Student: What is the target, and where does the nanobody sit on it?

Tutor: It is an AraC/XylS-type helix-turn-helix domain protein from Gammaproteobacteria. The site spans helices and loops, mixing methionines and tryptophans with charged residues. Every structure and outcome here is a computational prediction about the interface, not a measurement.

Student: The target sequence is: MNQYDTILALLGWIESNLTKRLTIERVSDKSGYTKFHLQRMFKSVTGRSICAYIRGRQLSMAAMELRMTKRPIIDIAAAWHFDSQQSFTRAFKKQFGYTPARYRKSDDWELEGMEIPLYLVSVDVAACISK

The starting nanobody is: QVQLQESGGGLVQAGGSLRLSCAASGSISSFLFMGWYRQAPGKEREFVAAIFANGYTLYADSVKGRFTISRDNAKNTVYLQMNSLKPEDTAVYYCAVPDLTRSARFYWGQGTQVTVSS

Predicted structure:
């Protein structure tokens, strides 16, 4: 299996496991590569570190939950494995430009800062990277 | 452009069940999520349920445990199974898909009426 196919399979697995506490150890074990080699391969193919990708996707799922439900922000933060509402708010604002509370109150569905699963666009992303 | 077509609405007595369908013009596995919203007369449109590409589901508190969202990728259709219906569930139900190419926009269906009588 070439490097590209390995990362595509991993992206699918990561997406199916976003609700879990994903550590580099668990991702490395799934891939069959050492943490060092895996992180280099992942960044080479995707342009991003594994941890940054996972956090970006988890924050994007939290953004959907904020807009779709009235679930307390502290509960959403806990569901996505943030140690506190404060740490969640900091990370969310860095990615979306708004606090979770402000993002929730928006009348319009805002997609700025939304990171989509790379496996959904893997053909186009791979083509851009390879060329 | 995504076209959405809802069906399955109707009149039902309290305690009854209905199953709504939403057929999409494109592959639903390529959408970030598909959702159901509802709007009762004189009220704001509110979220009901969503199903994401990865299979994750979300429900409004008012319907949790009574409604189930599911999908059939082969038919490009999302379903909303509504059980234990209450008069307060009476609304026009809309299917929605986010427009990832345009900020803060959804594609909406035309809606299907659900009426729950006492």
């Amino acid at each position: 299996m070439n490097q590209y196919d390995t990362i595509l399979a991993l992206l699918g697995w990561i997406e199916s496991n976003l609700t879990k506490r994903l550590t580099i150890e668990r991702v490395s074990d799934k891939s069959g590569y050492t943490k060092f080699h895996l992180q280099r391969m992942f960044k080479s193919v995707t342009g991003r570190s594994i941890c940054a990708y996972i956090r970006g996707r988890q924050l994007s799922m939290a953004a959907m939950e904020l807009r779709m439900t009235k679930r307390p922000i502290i509960d959403i933060a806990a569901a996505w494995h943030f140690d506190s509402q404060q740490s969640f708010t900091r990370a969310f604002k860095k990615q979306f430009g708004y606090t979770p509370a402000r993002y929730r109150k928006s009348d319009d569905w805002e997609l700025e800062g939304m990171e989509i699963p790379l496996y959904l666009v893997s053909v186009d992303v791979a083509a851009c990277i390879s060329k | 452009q995504v076209q959405l077509q809802e069906s399955g609405g109707g009149l039902v007595q309290a305690g009854g069940s209905l199953r709504l369908s939403c057929a999409a013009s494109g592959s639903i596995s390529s959408f970030l999520f598909m959702g159901w919203y509802r709007q009762a007369p004189g009220k704001e449109r509110e979220f009901v349920a969503a199903i994401f590409a990865n299979g994750y589901t979300l429900y409004a508190d008012s319907v949790k445990g009574r409604f189930t969202i599911s999908r059939d990728n082969a038919k490009n259709t999302v379903y909303l199974q509504m059980n234990s219906l209450k008069p307060e569930d009476t609304a026009v139900y809309y299917c929605a898909v986010p427009d990832l190419t345009r900020s803060a926009r959804f594609y909406w269906g035309q809606g299907t009426q659900v009426t729950v009588s006492s």

The first step mutates the binder with Asn54Lys, Tyr56Ile, Pro98Ile and Arg105Met. What happens?

Tutor: In CDR2, Asn54 hydrogen-bonds to target Glu15, and Tyr56 rests against target Thr19, Met61 and Trp80. In CDR3, Pro98 has no stable contact and Arg105 grazes target Trp109. The variant ranks far worse than the start, with no reliable placement. Losing those CDR2 contacts is a plausible cause.

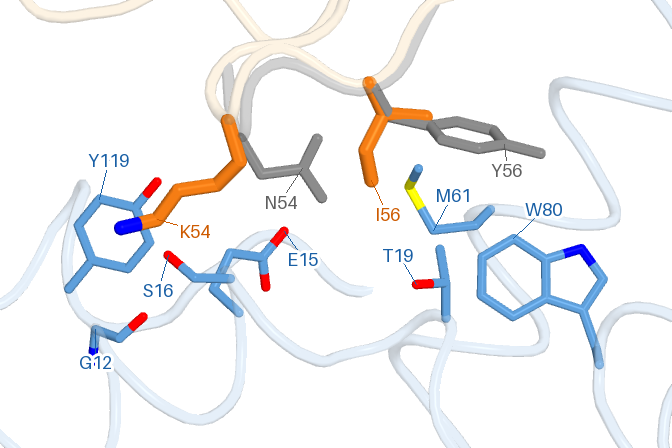
Asn54Lys and Tyr56Ile overlaid on the earlier pose near target Glu15, Thr19, Met61 and Trp80, with old side chains gray, new ones orange and target residues blue. In every panel, a dashed line is a polar contact in that particular model; a bond that most other predictions lack is treated as absent in the text.

Student: What about Ala50Val with Tyr56Phe?

Tutor: Ala50, also in CDR2, brushes target Met68, while Tyr56 covers the target's Met61 patch. The pair is strongly disfavored by the calculation, and its pose is uncertain. Valine may crowd the interface, though this step cannot separate that from losing tyrosine's hydroxyl.

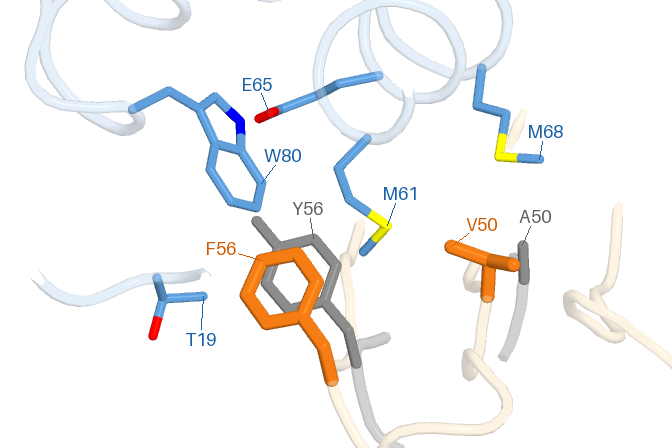
Tyr56Phe and Ala50Val with target Thr19, Met61, Met68 and Trp80.

Student: And Ser30Gln, Phe33Ser, Ala50Val and Tyr59Lys?

Tutor: Phe33 in CDR1 lies against target Met64, Met68 and Trp109. Ser30, Ala50 and Tyr59 skim target Leu120, Met68 and Thr69, respectively. This is a much poorer predicted binder, without a dependable pose. Serine probably cannot replace the ring's nonpolar surface, and Val50 is again a suspect.

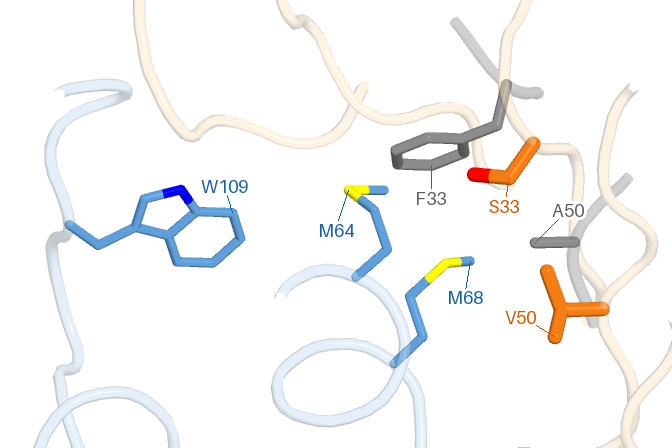
Phe33Ser and Ala50Val with target Met64, Met68 and Trp109.

Student: How do Ala53Gly and Leu100Met fare?

Tutor: Ala53 in CDR2 lightly touches target Tyr119 and Leu120, as Leu100 in CDR3 does target Leu111 and Ile116. The ranking hardly moves, so the start remains the current lead. Glycine loses its faint contacts and methionine keeps leucine's, suggesting little is at stake in either swap.

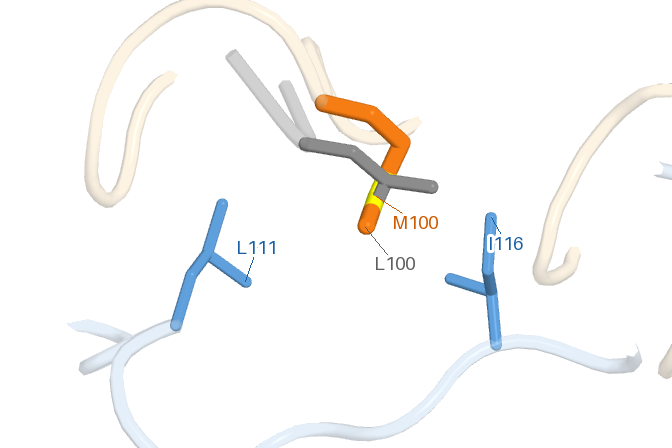
Leu100Met with target Leu111 and Ile116.

Student: What does Ser103Asn do alone?

Tutor: Ser103 in CDR3 grazes target Trp109, Glu110 and Leu111. The mutant underperforms in silico and cannot be placed reliably. Such light contacts do not explain the loss.

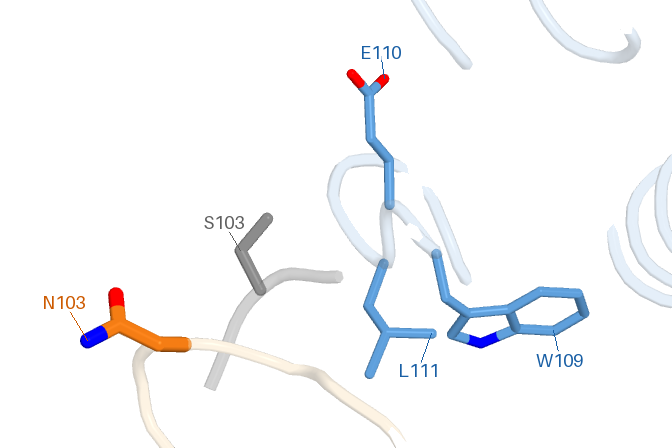
Ser103Asn overlaid on the earlier pose near target Trp109, Glu110 and Leu111.

Student: And Ala104Leu with Phe106Leu?

Tutor: Both CDR3 residues lean on target Trp109, and Ala104 also forms a backbone-to-backbone hydrogen bond with it. The pair ranks better and becomes the current lead. Leu104 lacks that bond but touches target Trp109 and Met114, while Leu106 has no lasting contact. The longer nonpolar reach at 104 may outweigh the losses, though neither mutation is tested alone.

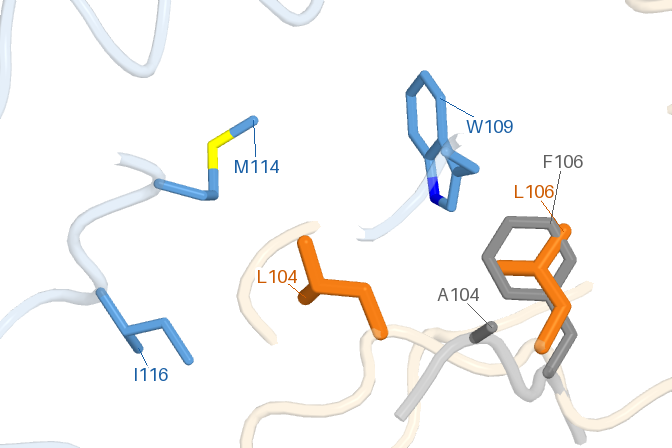
Ala104Leu and Phe106Leu near target Trp109, Met114 and Ile116, with the old binder overlaid on the new pose.

Student: From that design, what does Phe31Ala change?

Tutor: Phe31 in CDR1 only brushes target Leu120. The result is about level, and the mutation is not kept. Alanine brushes the same residue, so the ring seems dispensable. Elsewhere, binder Ala50 and Ser103 settle against target Met68 and Glu110, and binder Asn54 hydrogen-bonds to target Glu15's backbone, without net benefit.

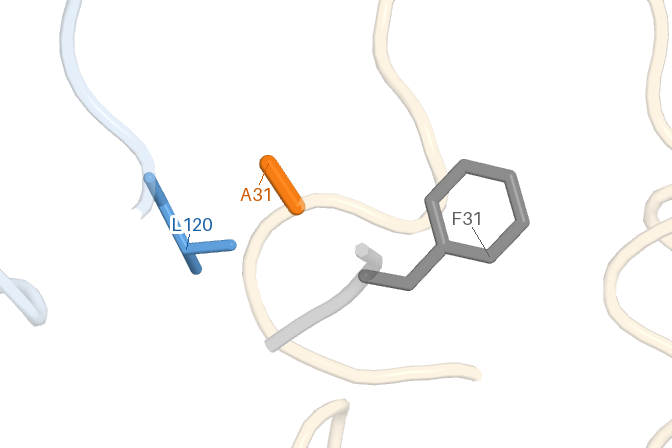
Phe31Ala with target Leu120.

Student: What about Phe52Val, Asn54Met, Ser103Lys and Arg105Met?

Tutor: Phe52 in CDR2 spans target Met61, Met64 and Met68. Asn54 meets target Glu15, Ser103 skims target Glu110, and Arg105 has no regular partner. This is expected to be a much weaker binder, and no trustworthy pose emerges. Valine may be too short to bridge the methionines, but the other mutations could contribute.

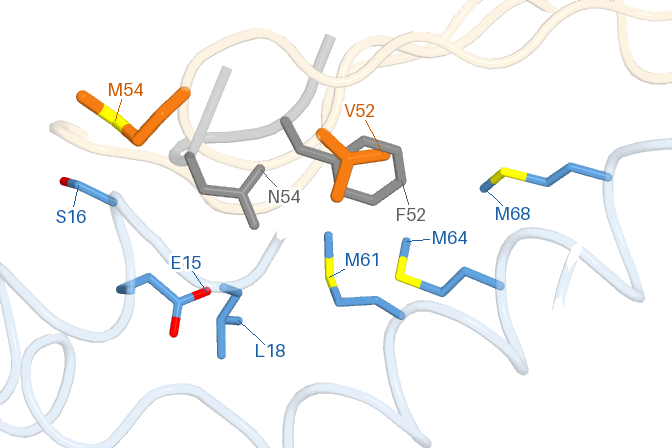
Asn54Met and Phe52Val with target Glu15, Met61, Met64 and Met68.

Student: And Ala53Ser, Thr57Leu, Pro98Leu and Leu100Val?

Tutor: In the current lead, Ala53 grazes target Tyr119, and the others make no consistent contact. The combination outperforms in silico, and all four carry forward. Ser53 now sits against target Leu120, Val100 meets target Ile116, and Leu98 skims target Met64 and Leu111, while Leu57 stays unengaged. Binder Ala50 and Leu106 also gain contact with target Met68 and Trp109. The loops may fit this nonpolar surface more closely, but the credit belongs to the group.

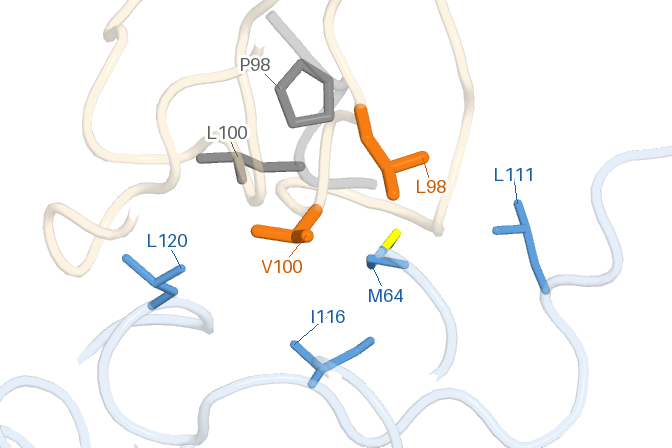
Leu100Val and Pro98Leu with target Met64, Leu111, Ile116 and Leu120.

Student: What happens with Gly55Ala?

Tutor: Gly55 in CDR2 has no stable target contact. The calculation is essentially indifferent, so glycine stays. Alanine finds no partner either, which may be why, although binder Leu98 settles onto target Met64.

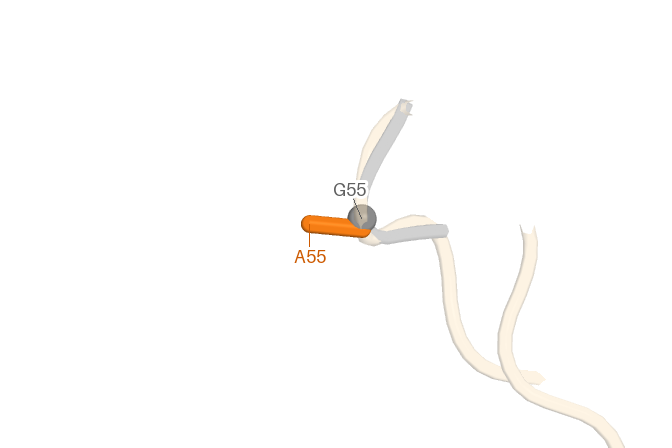
Gly55Ala, with no target residue close enough to draw.

Student: How about Ser29Leu, Phe31Ile, Tyr56Phe and Leu104Ile?

Tutor: Ser29 in CDR1 is unengaged, Phe31 grazes target Leu120, Tyr56 holds its usual patch, and Leu104 now touches target Leu111, Met114 and Ile116. The variant ranks about the same and is not adopted. Positions 29 and 31 remain peripheral, Ile104 loses target Leu111, and Phe56 keeps tyrosine's partners while adding target Leu18. The ring apparently matters more than the hydroxyl, which points toward Ala50Val as the problem in the second step, albeit in a different background.

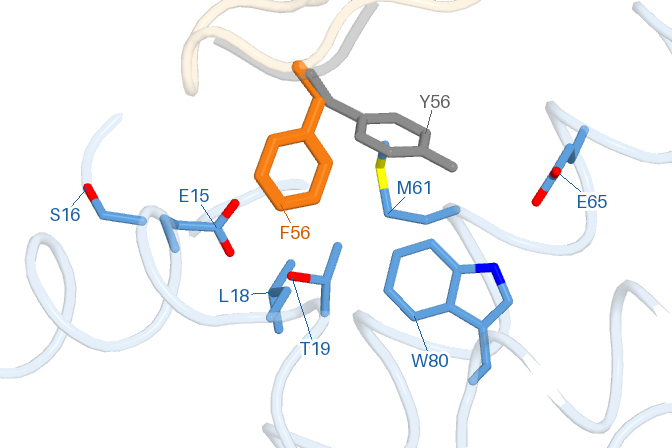
Tyr56Phe with target Leu18, Thr19, Met61 and Trp80.

Student: And Ser29Leu, Phe33Leu, Asn54Ile and Leu106Ile?

Tutor: Ser29 is still free, Phe33 contacts target Met68 and Trp109, and Leu106 shares that tryptophan. Asn54 hydrogen-bonds to both the side chain and backbone of target Glu15. This set ranks far worse, leaving the pose unresolved. Isoleucine's side chain cannot form those bonds, and losing the ring at 33 may add to the cost.

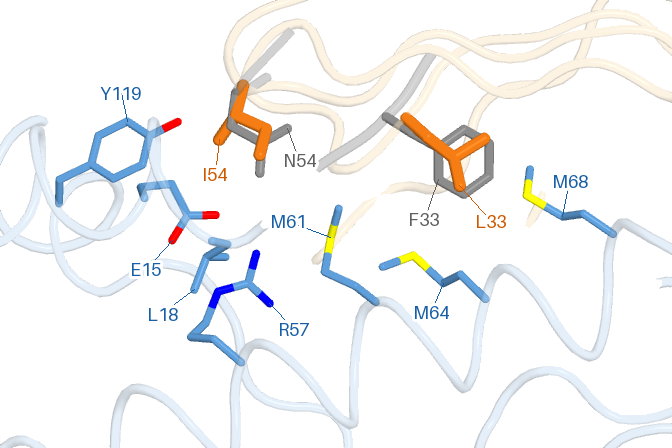
Asn54Ile and Phe33Leu with target Glu15, Met61, Met64 and Met68.

Student: What does Asp99Leu do?

Tutor: Asp99 in CDR3 has no persistent target contact. The mutant is a better predicted binder and becomes the current lead. Leu99 has no partner either, but binder Leu32 gains target Ile116, and binder Phe47 and Leu58 gain target Thr69, while binder Ala50 loses target Met68. The effect looks indirect, perhaps through loop shape or the removed charge.

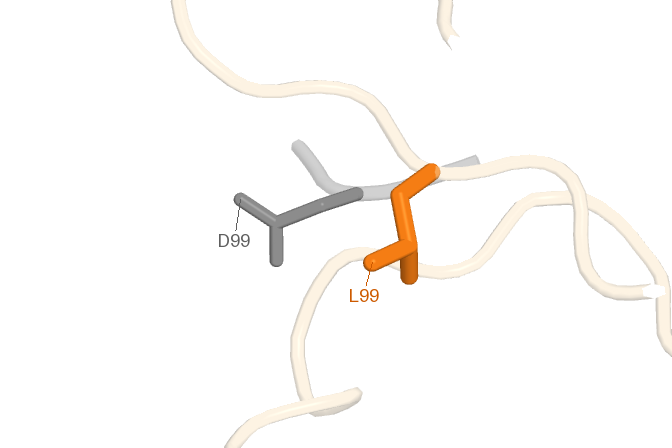
Asp99Leu, with no target residue near enough to show.

Student: And Leu106Ile by itself?

Tutor: Leu106 rests on target Trp109. The prediction is practically unchanged, and leucine stays. Isoleucine keeps that contact, although binder Leu32 loses target Ile116. Either isomer seems to serve, so this swap probably did not drive the earlier loss.

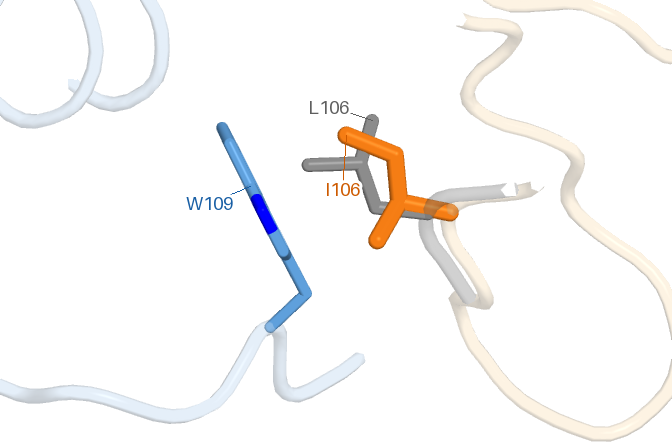
Leu106Ile with target Trp109.

Student: What about Phe33Ile, Phe52Thr, Tyr56Asp and Leu58Ala?

Tutor: The three rings together cover target Met61, Met64, Met68, Trp80 and Trp109, while Leu58 in CDR2 lies along target Glu65, Met68 and Thr69. The calculation heavily disfavors this variant and yields no convincing placement. Shrinking all four probably strips away packing, and aspartate would bring a charge to a largely nonpolar patch.

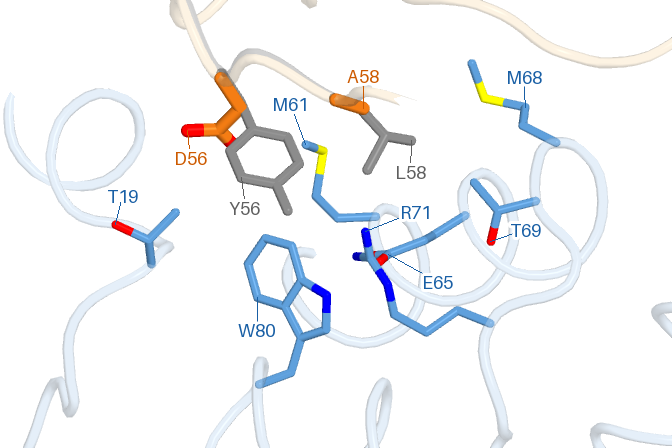
Leu58Ala and Tyr56Asp overlaid on the earlier pose near target Met61, Glu65, Met68 and Trp80.

Student: And Phe33Trp, Phe52Met, Tyr56Val and Tyr59Trp?

Tutor: The first three start from those same contacts, and Tyr59 grazes target Arg71. The variant ranks worse. Trp33 retains target Met68 and Trp109, and Trp59 brushes target Met68 and Thr69. However, Met52 loses target Met61, and Val56 loses target Thr19 and Trp80. Nearby contacts shift both ways, but reduced coverage at 52 and 56 is a likely cause.

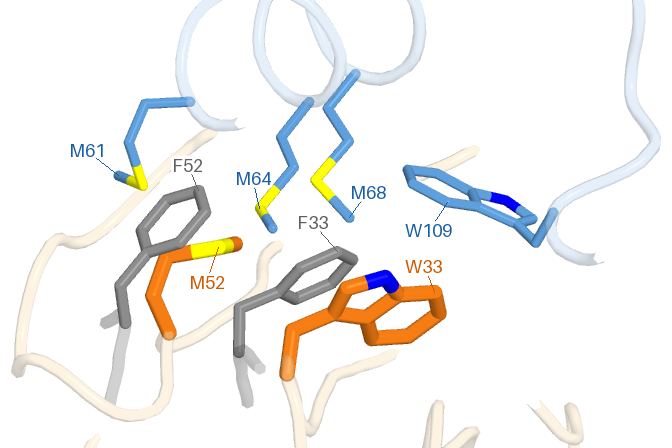
Phe52Met and Phe33Trp with target Met61, Met64, Met68 and Trp109.

Student: Which design comes out best overall?

Tutor: The one carrying Ala53Ser, Thr57Leu, Pro98Leu, Asp99Leu, Leu100Val, Ala104Leu and Phe106Leu. It ranks far better than the start, with a confidently predicted interface.

Its sequence is: QVQLQESGGGLVQAGGSLRLSCAASGSISSFLFMGWYRQAPGKEREFVAAIFSNGYLLYADSVKGRFTISRDNAKNTVYLQMNSLKPEDTAVYYCAVLLVTRSLRLYWGQGTQVTVSS

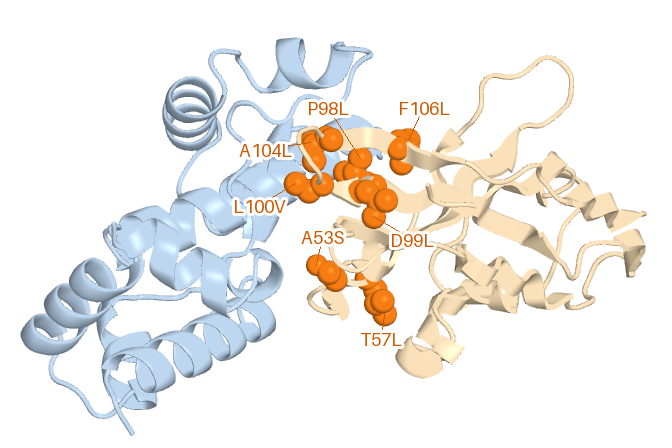
The final complex, with the target pale blue, the binder pale orange and side chains that differ from the start as orange spheres.

Student: So what does this target want from a binder?

Tutor: The predictions favor aromatic rings at binder positions 33, 52 and 56 over the target's methionine-rich helix and flanking tryptophans, supported by binder Leu32, Phe47 and Leu58. The best model also has binder Asn54 hydrogen-bonding to target Glu15, and an untested salt bridge from binder Asp61 to target Arg71.

In CDR3, they favor aliphatic side chains at 98, 100, 104 and 106 around the target loop from Trp109 to Ile116, and leucine over aspartate at 99. They argue against asparagine at 103 and, on evidence from combined mutations only, against shrinking the central rings, replacing Asn54 or putting valine at 50.